The target is a GNAT family acetyltransferase from Marichromatium.

Target sequence: MKALATPIRQAAASDREDLARLHIASIQGLCAGHYEAEALRAWTALLTPSVYDQALAEKLVLVAEQPGHGAVGLAILDPEAAEISALYVHPEAVGKGVGTALLEAMEQRAGAAGILTLTTRATLNARGFYAARGYLDVGPGHHRLPGGVRLPCVAMTKTLG

Starting minibinder: MTLDEELRENLSPEYWEWYQDLISESSPAERRRIRRKWRRALRYARREGAKEINPLQFMLPSN

Structure prediction before any mutation:
Amino acid sequence: MKALATPIRQAAASDREDLARLHIASIQGLCAGHYEAEALRAWTALLTPSVYDQALAEKLVLVAEQPGHGAVGLAILDPEAAEISALYVHPEAVGKGVGTALLEAMEQRAGAAGILTLTTRATLNARGFYAARGYLDVGPGHHRLPGGVRLPCVAMTKTLG
Amino acid sequence: MTLDEELRENLSPEYWEWYQDLISESSPAERRRIRRKWRRALRYARREGAKEINPLQFMLPSN
């Protein structure tokens, strides 16, 4: 059986609704159990289509597609900050190499842009994914949302190449 | 005008309070990161002709 490629493309403004749905689904399906339900509700309530506008204009936004299922993964690389700002996979596409393909695409693009070290502030459920791919834990942190909601995270870095 | 003065004038009271909380609870290195993102958001809003800064736009890219 031939292994399926995970098609990855740059997102466009027309993707915003799919990005929001995918992002929310990923949080609800994969971050549950690592964060309080109230915190997850506060986080997902912020994810309307328009929140991707600046990233689409100023960063690299990638979409992974799966035949017959549309968009199943999103990634955002901020070259100016040398930062992976987002990496999310739809729960129904977990375990199929989508996250790895997106991360590798981001790292290749970062290297081509001259970035020597990438950083991310990984959600608790994603720490193991990044560690397995060469990212080093540099300490605890928090994403702080409006209204005093805190999402614990782990600051991680990788020196490319 | 300083970044903080511009933000106070262009953010809702809720978002201004949020920004102040972010800065007060952060290390010096994190404050620099946060200020770069918020300055960038202000620059983006001005380029798009927006009347208000929408800090939620860069919240998602930052996770």

Every structure and binding effect here is predicted by computer rather than measured.

## S62F

Does S62F affect how the binder holds the target? It seems to: predicted binding improves. The binder's S62, in its C-terminal loop, only grazes the target. F62 settles against the target's W43, H143, L145 and L151, and its backbone hydrogen-bonds to target Y88. The ring probably fills a largely nonpolar pocket that serine leaves open. This design becomes the incumbent, the best so far and the base for further swaps.

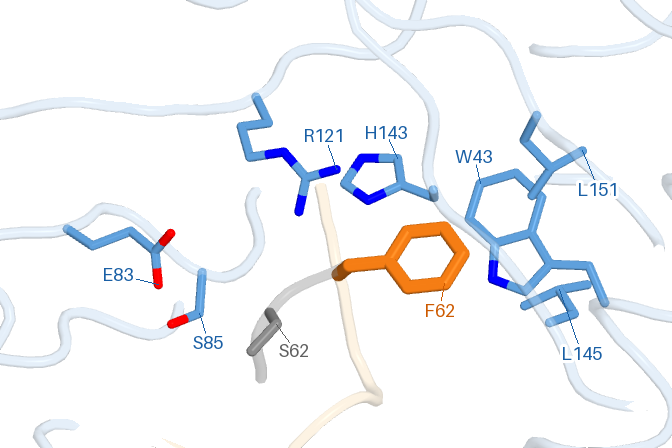
S62F, with the old side chain gray, the new one orange, and target residues including W43, H143, L145 and L151 blue. These views use one predicted model apiece and draw its polar contacts as dashes; the text follows the consensus of the predictions, so the two can differ.

## Y44R + A50R

Suppose we might order Y44R + A50R: does it bind better or worse than the incumbent? Much worse, by prediction. On binder helix 3, Y44 lies against the target's Q54 and A57. R44 trades that for a salt bridge to target E58, while binder K37 and R40 lose their bridges to target E83 and D78, respectively. Binder position 50 makes no lasting contact either way. Added positive charge may disturb the existing pairings, though neither swap is tested alone.

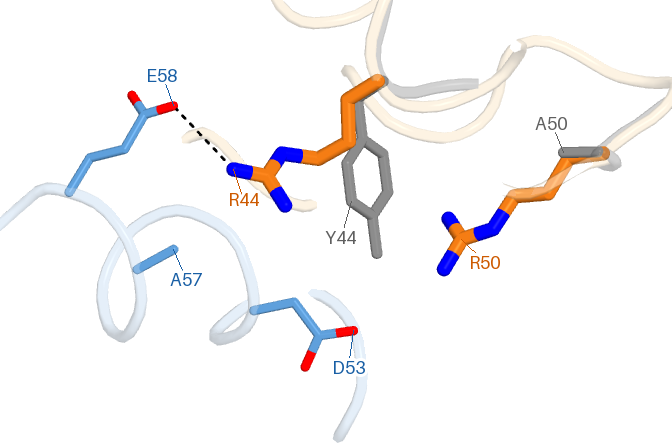
Y44R + A50R, with the old binder laid onto the new pose, near target D53, A57 and E58.

## W38Y + P61L

True or false: W38Y + P61L strengthens binding? True, modelled binding improves. In the binder's terminal loop, L61 keeps proline's contacts with target Y52 and I76 and exchanges target H23 for V51. Binder position 38 has no stable partner on the target before or after. Flexible leucine may suit this hydrophobic patch better, but the credit belongs to the pair, and both swaps join the incumbent.

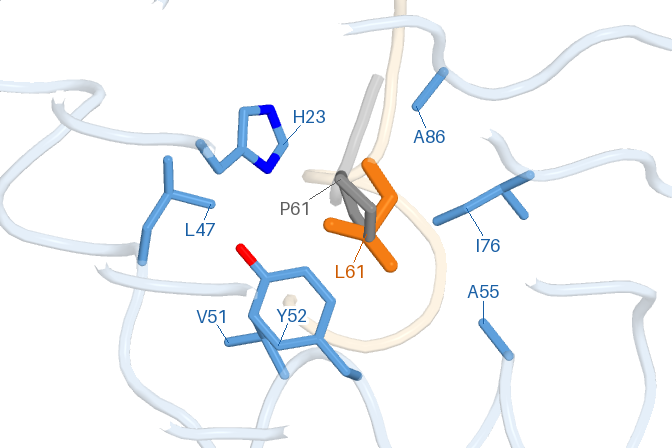
P61L among target H23, V51, Y52 and I76.

## K37Q

Would K37Q bind less well than the incumbent? No, it is expected to bind about as well. K37, on binder helix 3, only brushes the target's E83 in the incumbent, and Q37 makes no persistent contact. The charge apparently contributes little here. The incumbent keeps K37.

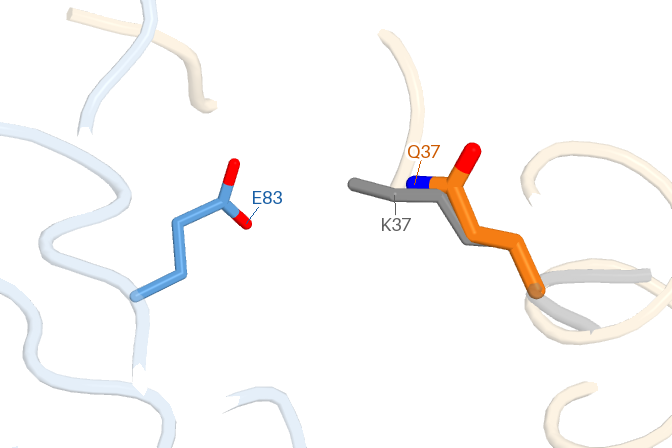
K37Q beside target E83.

## N63Y

Does N63Y make a difference? It seems to: computed binding weakens. The binder's last residue, N63, hydrogen-bonds to target S85, L87, Y88, T120, T123 and Y130, often through its backbone. Y63 presses against target A86, L87, Y88, A126 and Y130, but the old bonds give way to a backbone bond with target A122. The bulky ring probably pushes the chain end out of position, and N63 stays.

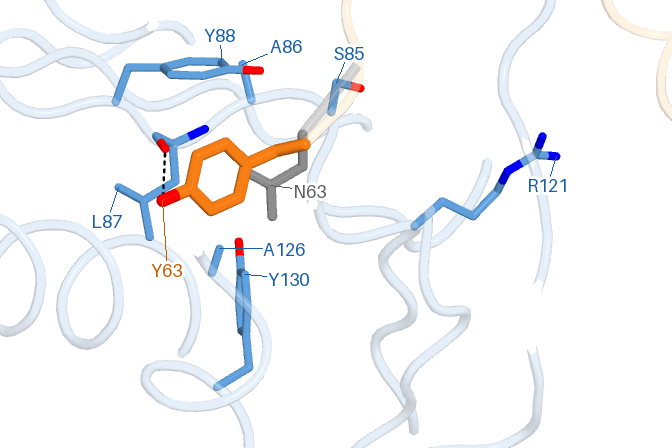
N63Y among target A86, L87, Y88, A126 and Y130.

## F62L

If we order F62L, should we expect better or worse binding? Worse; predicted binding drops. The binder's L62 still touches target W43 and H143 and keeps the backbone bond to target Y88, but it no longer reaches target L145 and L151. Hydrophobicity alone seems insufficient without the reach to span this pocket. F62 remains.

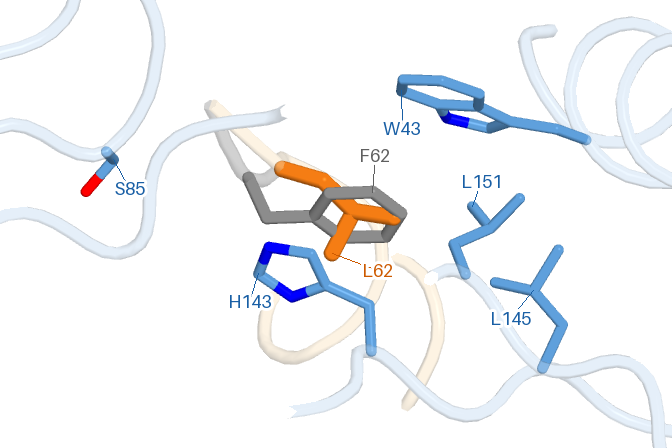
F62L with target W43, H143, L145 and L151.

## Q57F

True or false: Q57F tightens binding? False; binding gets far weaker in the model. Q57, on binder helix 4, hydrogen-bonds to the backbone of target S50 and rests on target V51. Phenylalanine cannot make that bond and merely skims target Q54. Nearby, binder F58, L60 and L61 lose contact with target Q54, L46 and V51, respectively, suggesting that glutamine helps seat this whole stretch. The swap is dropped.

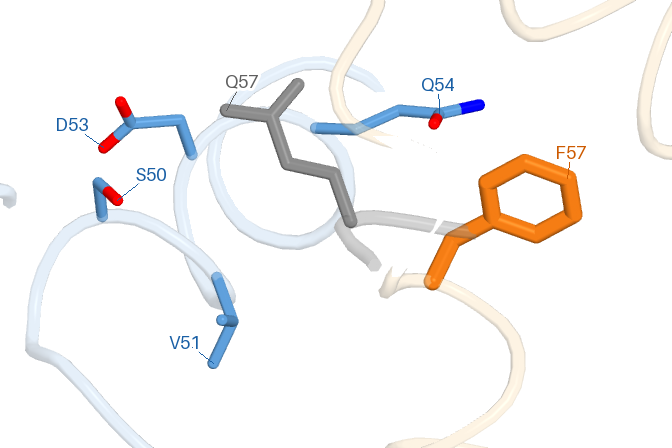
Q57F near target S50, V51 and Q54.

## W18Y + N63Q

Would W18Y + N63Q bind less well than the incumbent? Yes, less well, the prediction says. On binder helix 2, Y18 keeps tryptophan's contacts with target L145 and P146, and its hydrogen bond moves from the backbone of target L145 to that of R144. Binder Q63 retains only contact with target A86 and a backbone bond to target T123. The longer amide may fit poorly, though the effects of the swaps cannot be separated. Neither is kept.

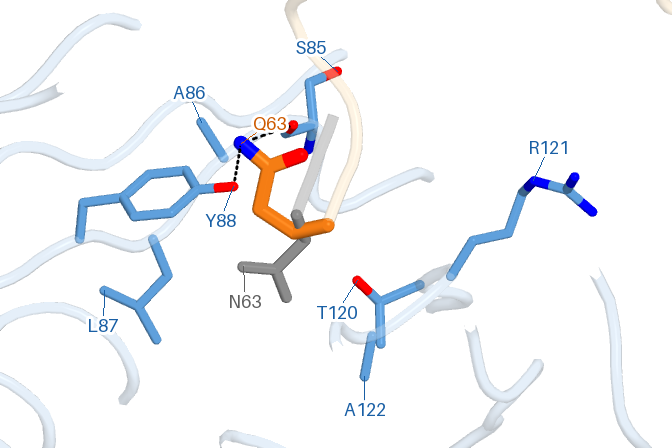
N63Q among target S85, A86, Y88 and T120.

## L22Y

Does L22Y affect binding? It doesn't appear to in the prediction. L22, on binder helix 2, leans on the target's R144. Y22 does too, adding a hydrogen bond to that residue's backbone, while binder E30 gains a salt bridge to target R121. Such polar contacts may only repay the cost of displacing water. The incumbent stands.

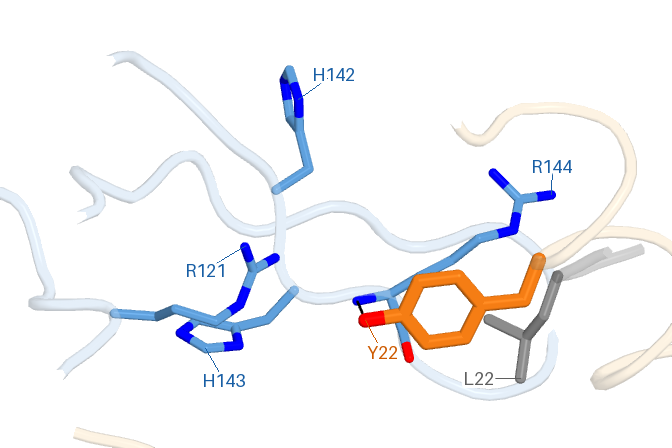
L22Y near target R121, H143 and R144.

## A41G

Before we order A41G, does it bind better or worse than the incumbent? Better; computed binding improves. A41, on binder helix 3, has no regular contact with the target, and G41 scarcely reaches target Q54. Elsewhere, binder W18 and E25 gain contacts with target R144. Losing the methyl group might let the binder settle differently, but glycine usually destabilizes helices, and the local contacts do not explain the gain. A41G is carried forward.

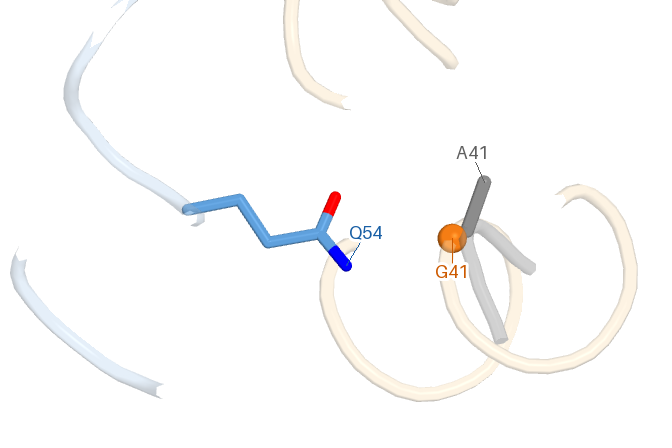
A41G beside target Q54.

## W18F + L56Y

True or false: W18F + L56Y strengthens binding? False; predicted binding falls sharply. Binder F18 still covers target R144, L145 and P146 but lacks a hydrogen-bond donor for the R144 backbone. On binder helix 4, Y56 keeps leucine's contact with target L46 but leaves target V51 for P146, and binder L60 loses target L47. The missing bond, the rearranged packing or both could be responsible. The incumbent is unchanged.

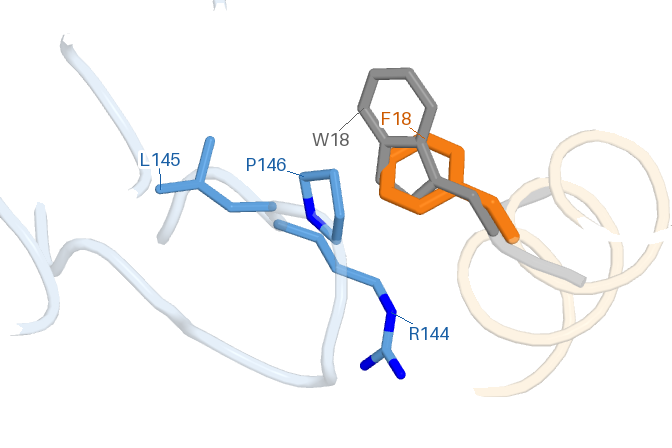
W18F against target R144, L145 and P146.

## R47N + L56Y

Would R47N + L56Y bind less well than the incumbent? Yes, far less well, as modelled. Binder N47 gives up arginine's salt bridge to target E58. Binder Y56 hydrogen-bonds to target W43 and H143 and touches target L46 and L47, but it leaves target V51, and binder L60 again loses target L47. The repeated losses cast suspicion on L56Y, although it is never tested alone. Both swaps are set aside.

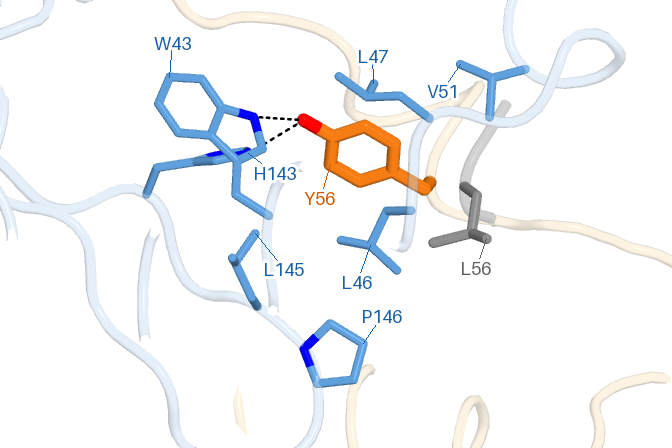
L56Y among target W43, L46, L47, V51 and H143.

## N63G

Does N63G change how well the binder binds? Apparently not; the prediction is about level. Binder G63 loses asparagine's side-chain contacts, yet its backbone bonds to target S85, R121 and Y130, and binder F62 gains a backbone bond to target S85. Backbone bonding may compensate, which suggests that larger residues here suffer mainly from their size. The incumbent retains N63.

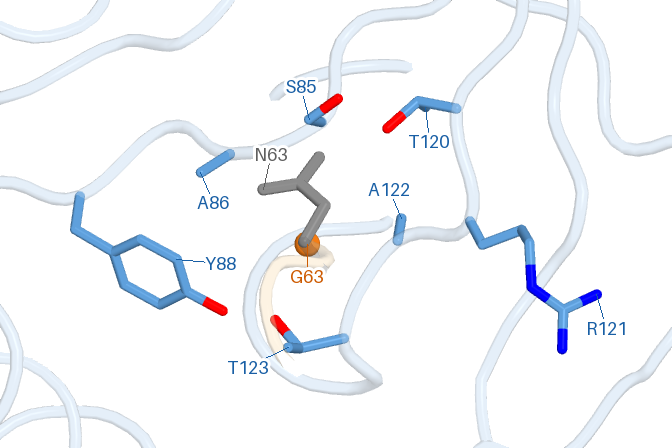
N63G near target S85, T120, R121 and T123.

## R40Y

Say R40Y is up for ordering: is it better or worse than the incumbent? Far worse; expected binding drops steeply. R40, on binder helix 3, forms salt bridges with the target's E58, D78 and E80 and hydrogen-bonds to the E58 backbone. This design cannot be placed reliably on the target, so its contacts are unknown. Neutral tyrosine presumably cannot satisfy that acidic cluster, and R40 stays.

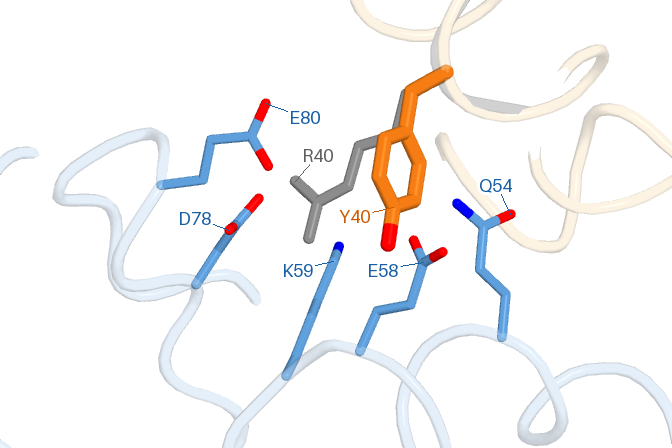
R40Y, with the variant laid onto the earlier design's pose, near target E58, D78 and E80.

## L22I

True or false: L22I improves binding? False; computed binding is essentially unchanged. Binder I22 rests against target R144 just as L22 does. As with tyrosine, the exact shape seems to matter little while that contact survives. The incumbent keeps L22.

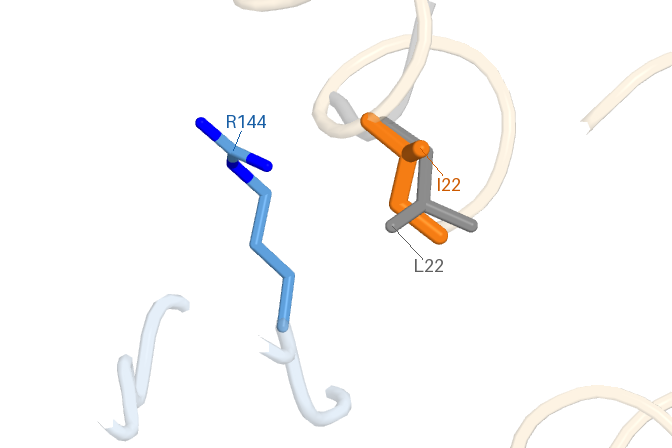
L22I beside target R144.

## R40H + N63F

Would R40H + N63F bind less well than the incumbent? Yes, it is predicted to. Binder H40, shorter than arginine and mostly neutral, still touches and hydrogen-bonds to target E80 but loses the salt bridges. Binder F63 leaves asparagine's site for the pocket of target W43, H143, L145 and L151, while binder F62 loses target W43, Y88 and L145. The rings seem to compete for one pocket, though either swap could explain the decline. Neither is adopted.

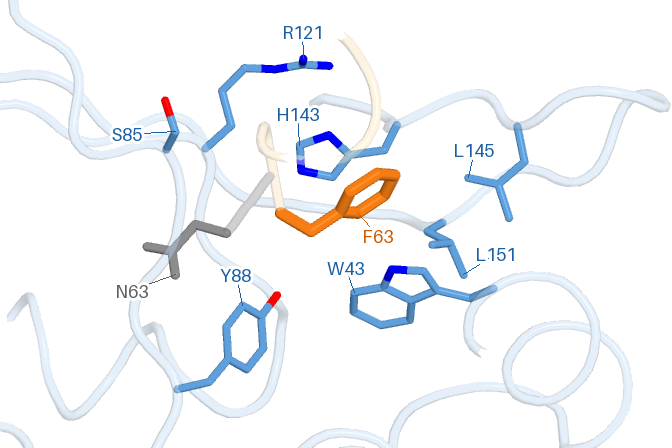
N63F among target W43, H143, L145 and L151.

## What the target wants

The best design in the series carries W38Y + A41G + P61L + S62F. Its interface is modelled with confidence, and it is predicted to bind far better than the start.

Its sequence: MTLDEELRENLSPEYWEWYQDLISESSPAERRRIRRKYRRGLRYARREGAKEINPLQFMLLFN

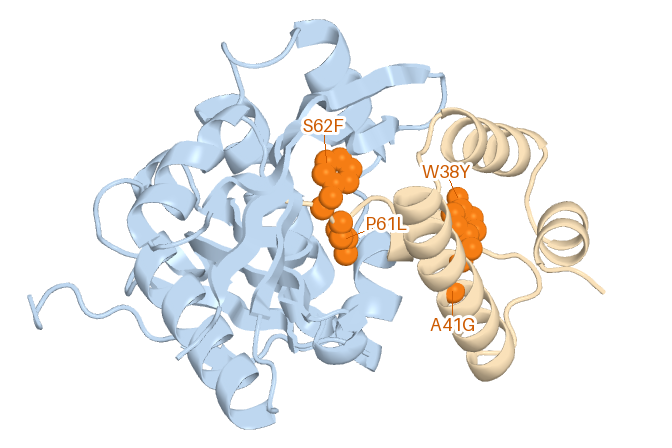
The whole final complex, with the target pale blue, the binder pale orange, and side chains that differ from the start as orange spheres.

The predictions favor a hydrophobic terminal loop on the binder, with F62 spanning the pocket of target W43, H143, L145 and L151, and L60 and L61 lying around target V51. The evidence for binder L61 comes only alongside Y38. At binder position 63 they favor asparagine or glycine, small enough to let the backbone hydrogen-bond.

On the binder's helices, they favor arginine at 40 facing target E58, D78 and E80, glutamine at 57 bonding to target S50, and, for unclear reasons, glycine at 41. They also support keeping binder W18 for its ring and hydrogen bond, Y44 and L56 for packing, and R47 for charge, though only paired swaps test these. Binder positions 22 and 37 tolerate the swaps tried.

The predictions argue against a smaller side chain at binder position 62, bulk at 63, loss of charge at 40, and an aromatic ring at 57 or, less certainly, at 56.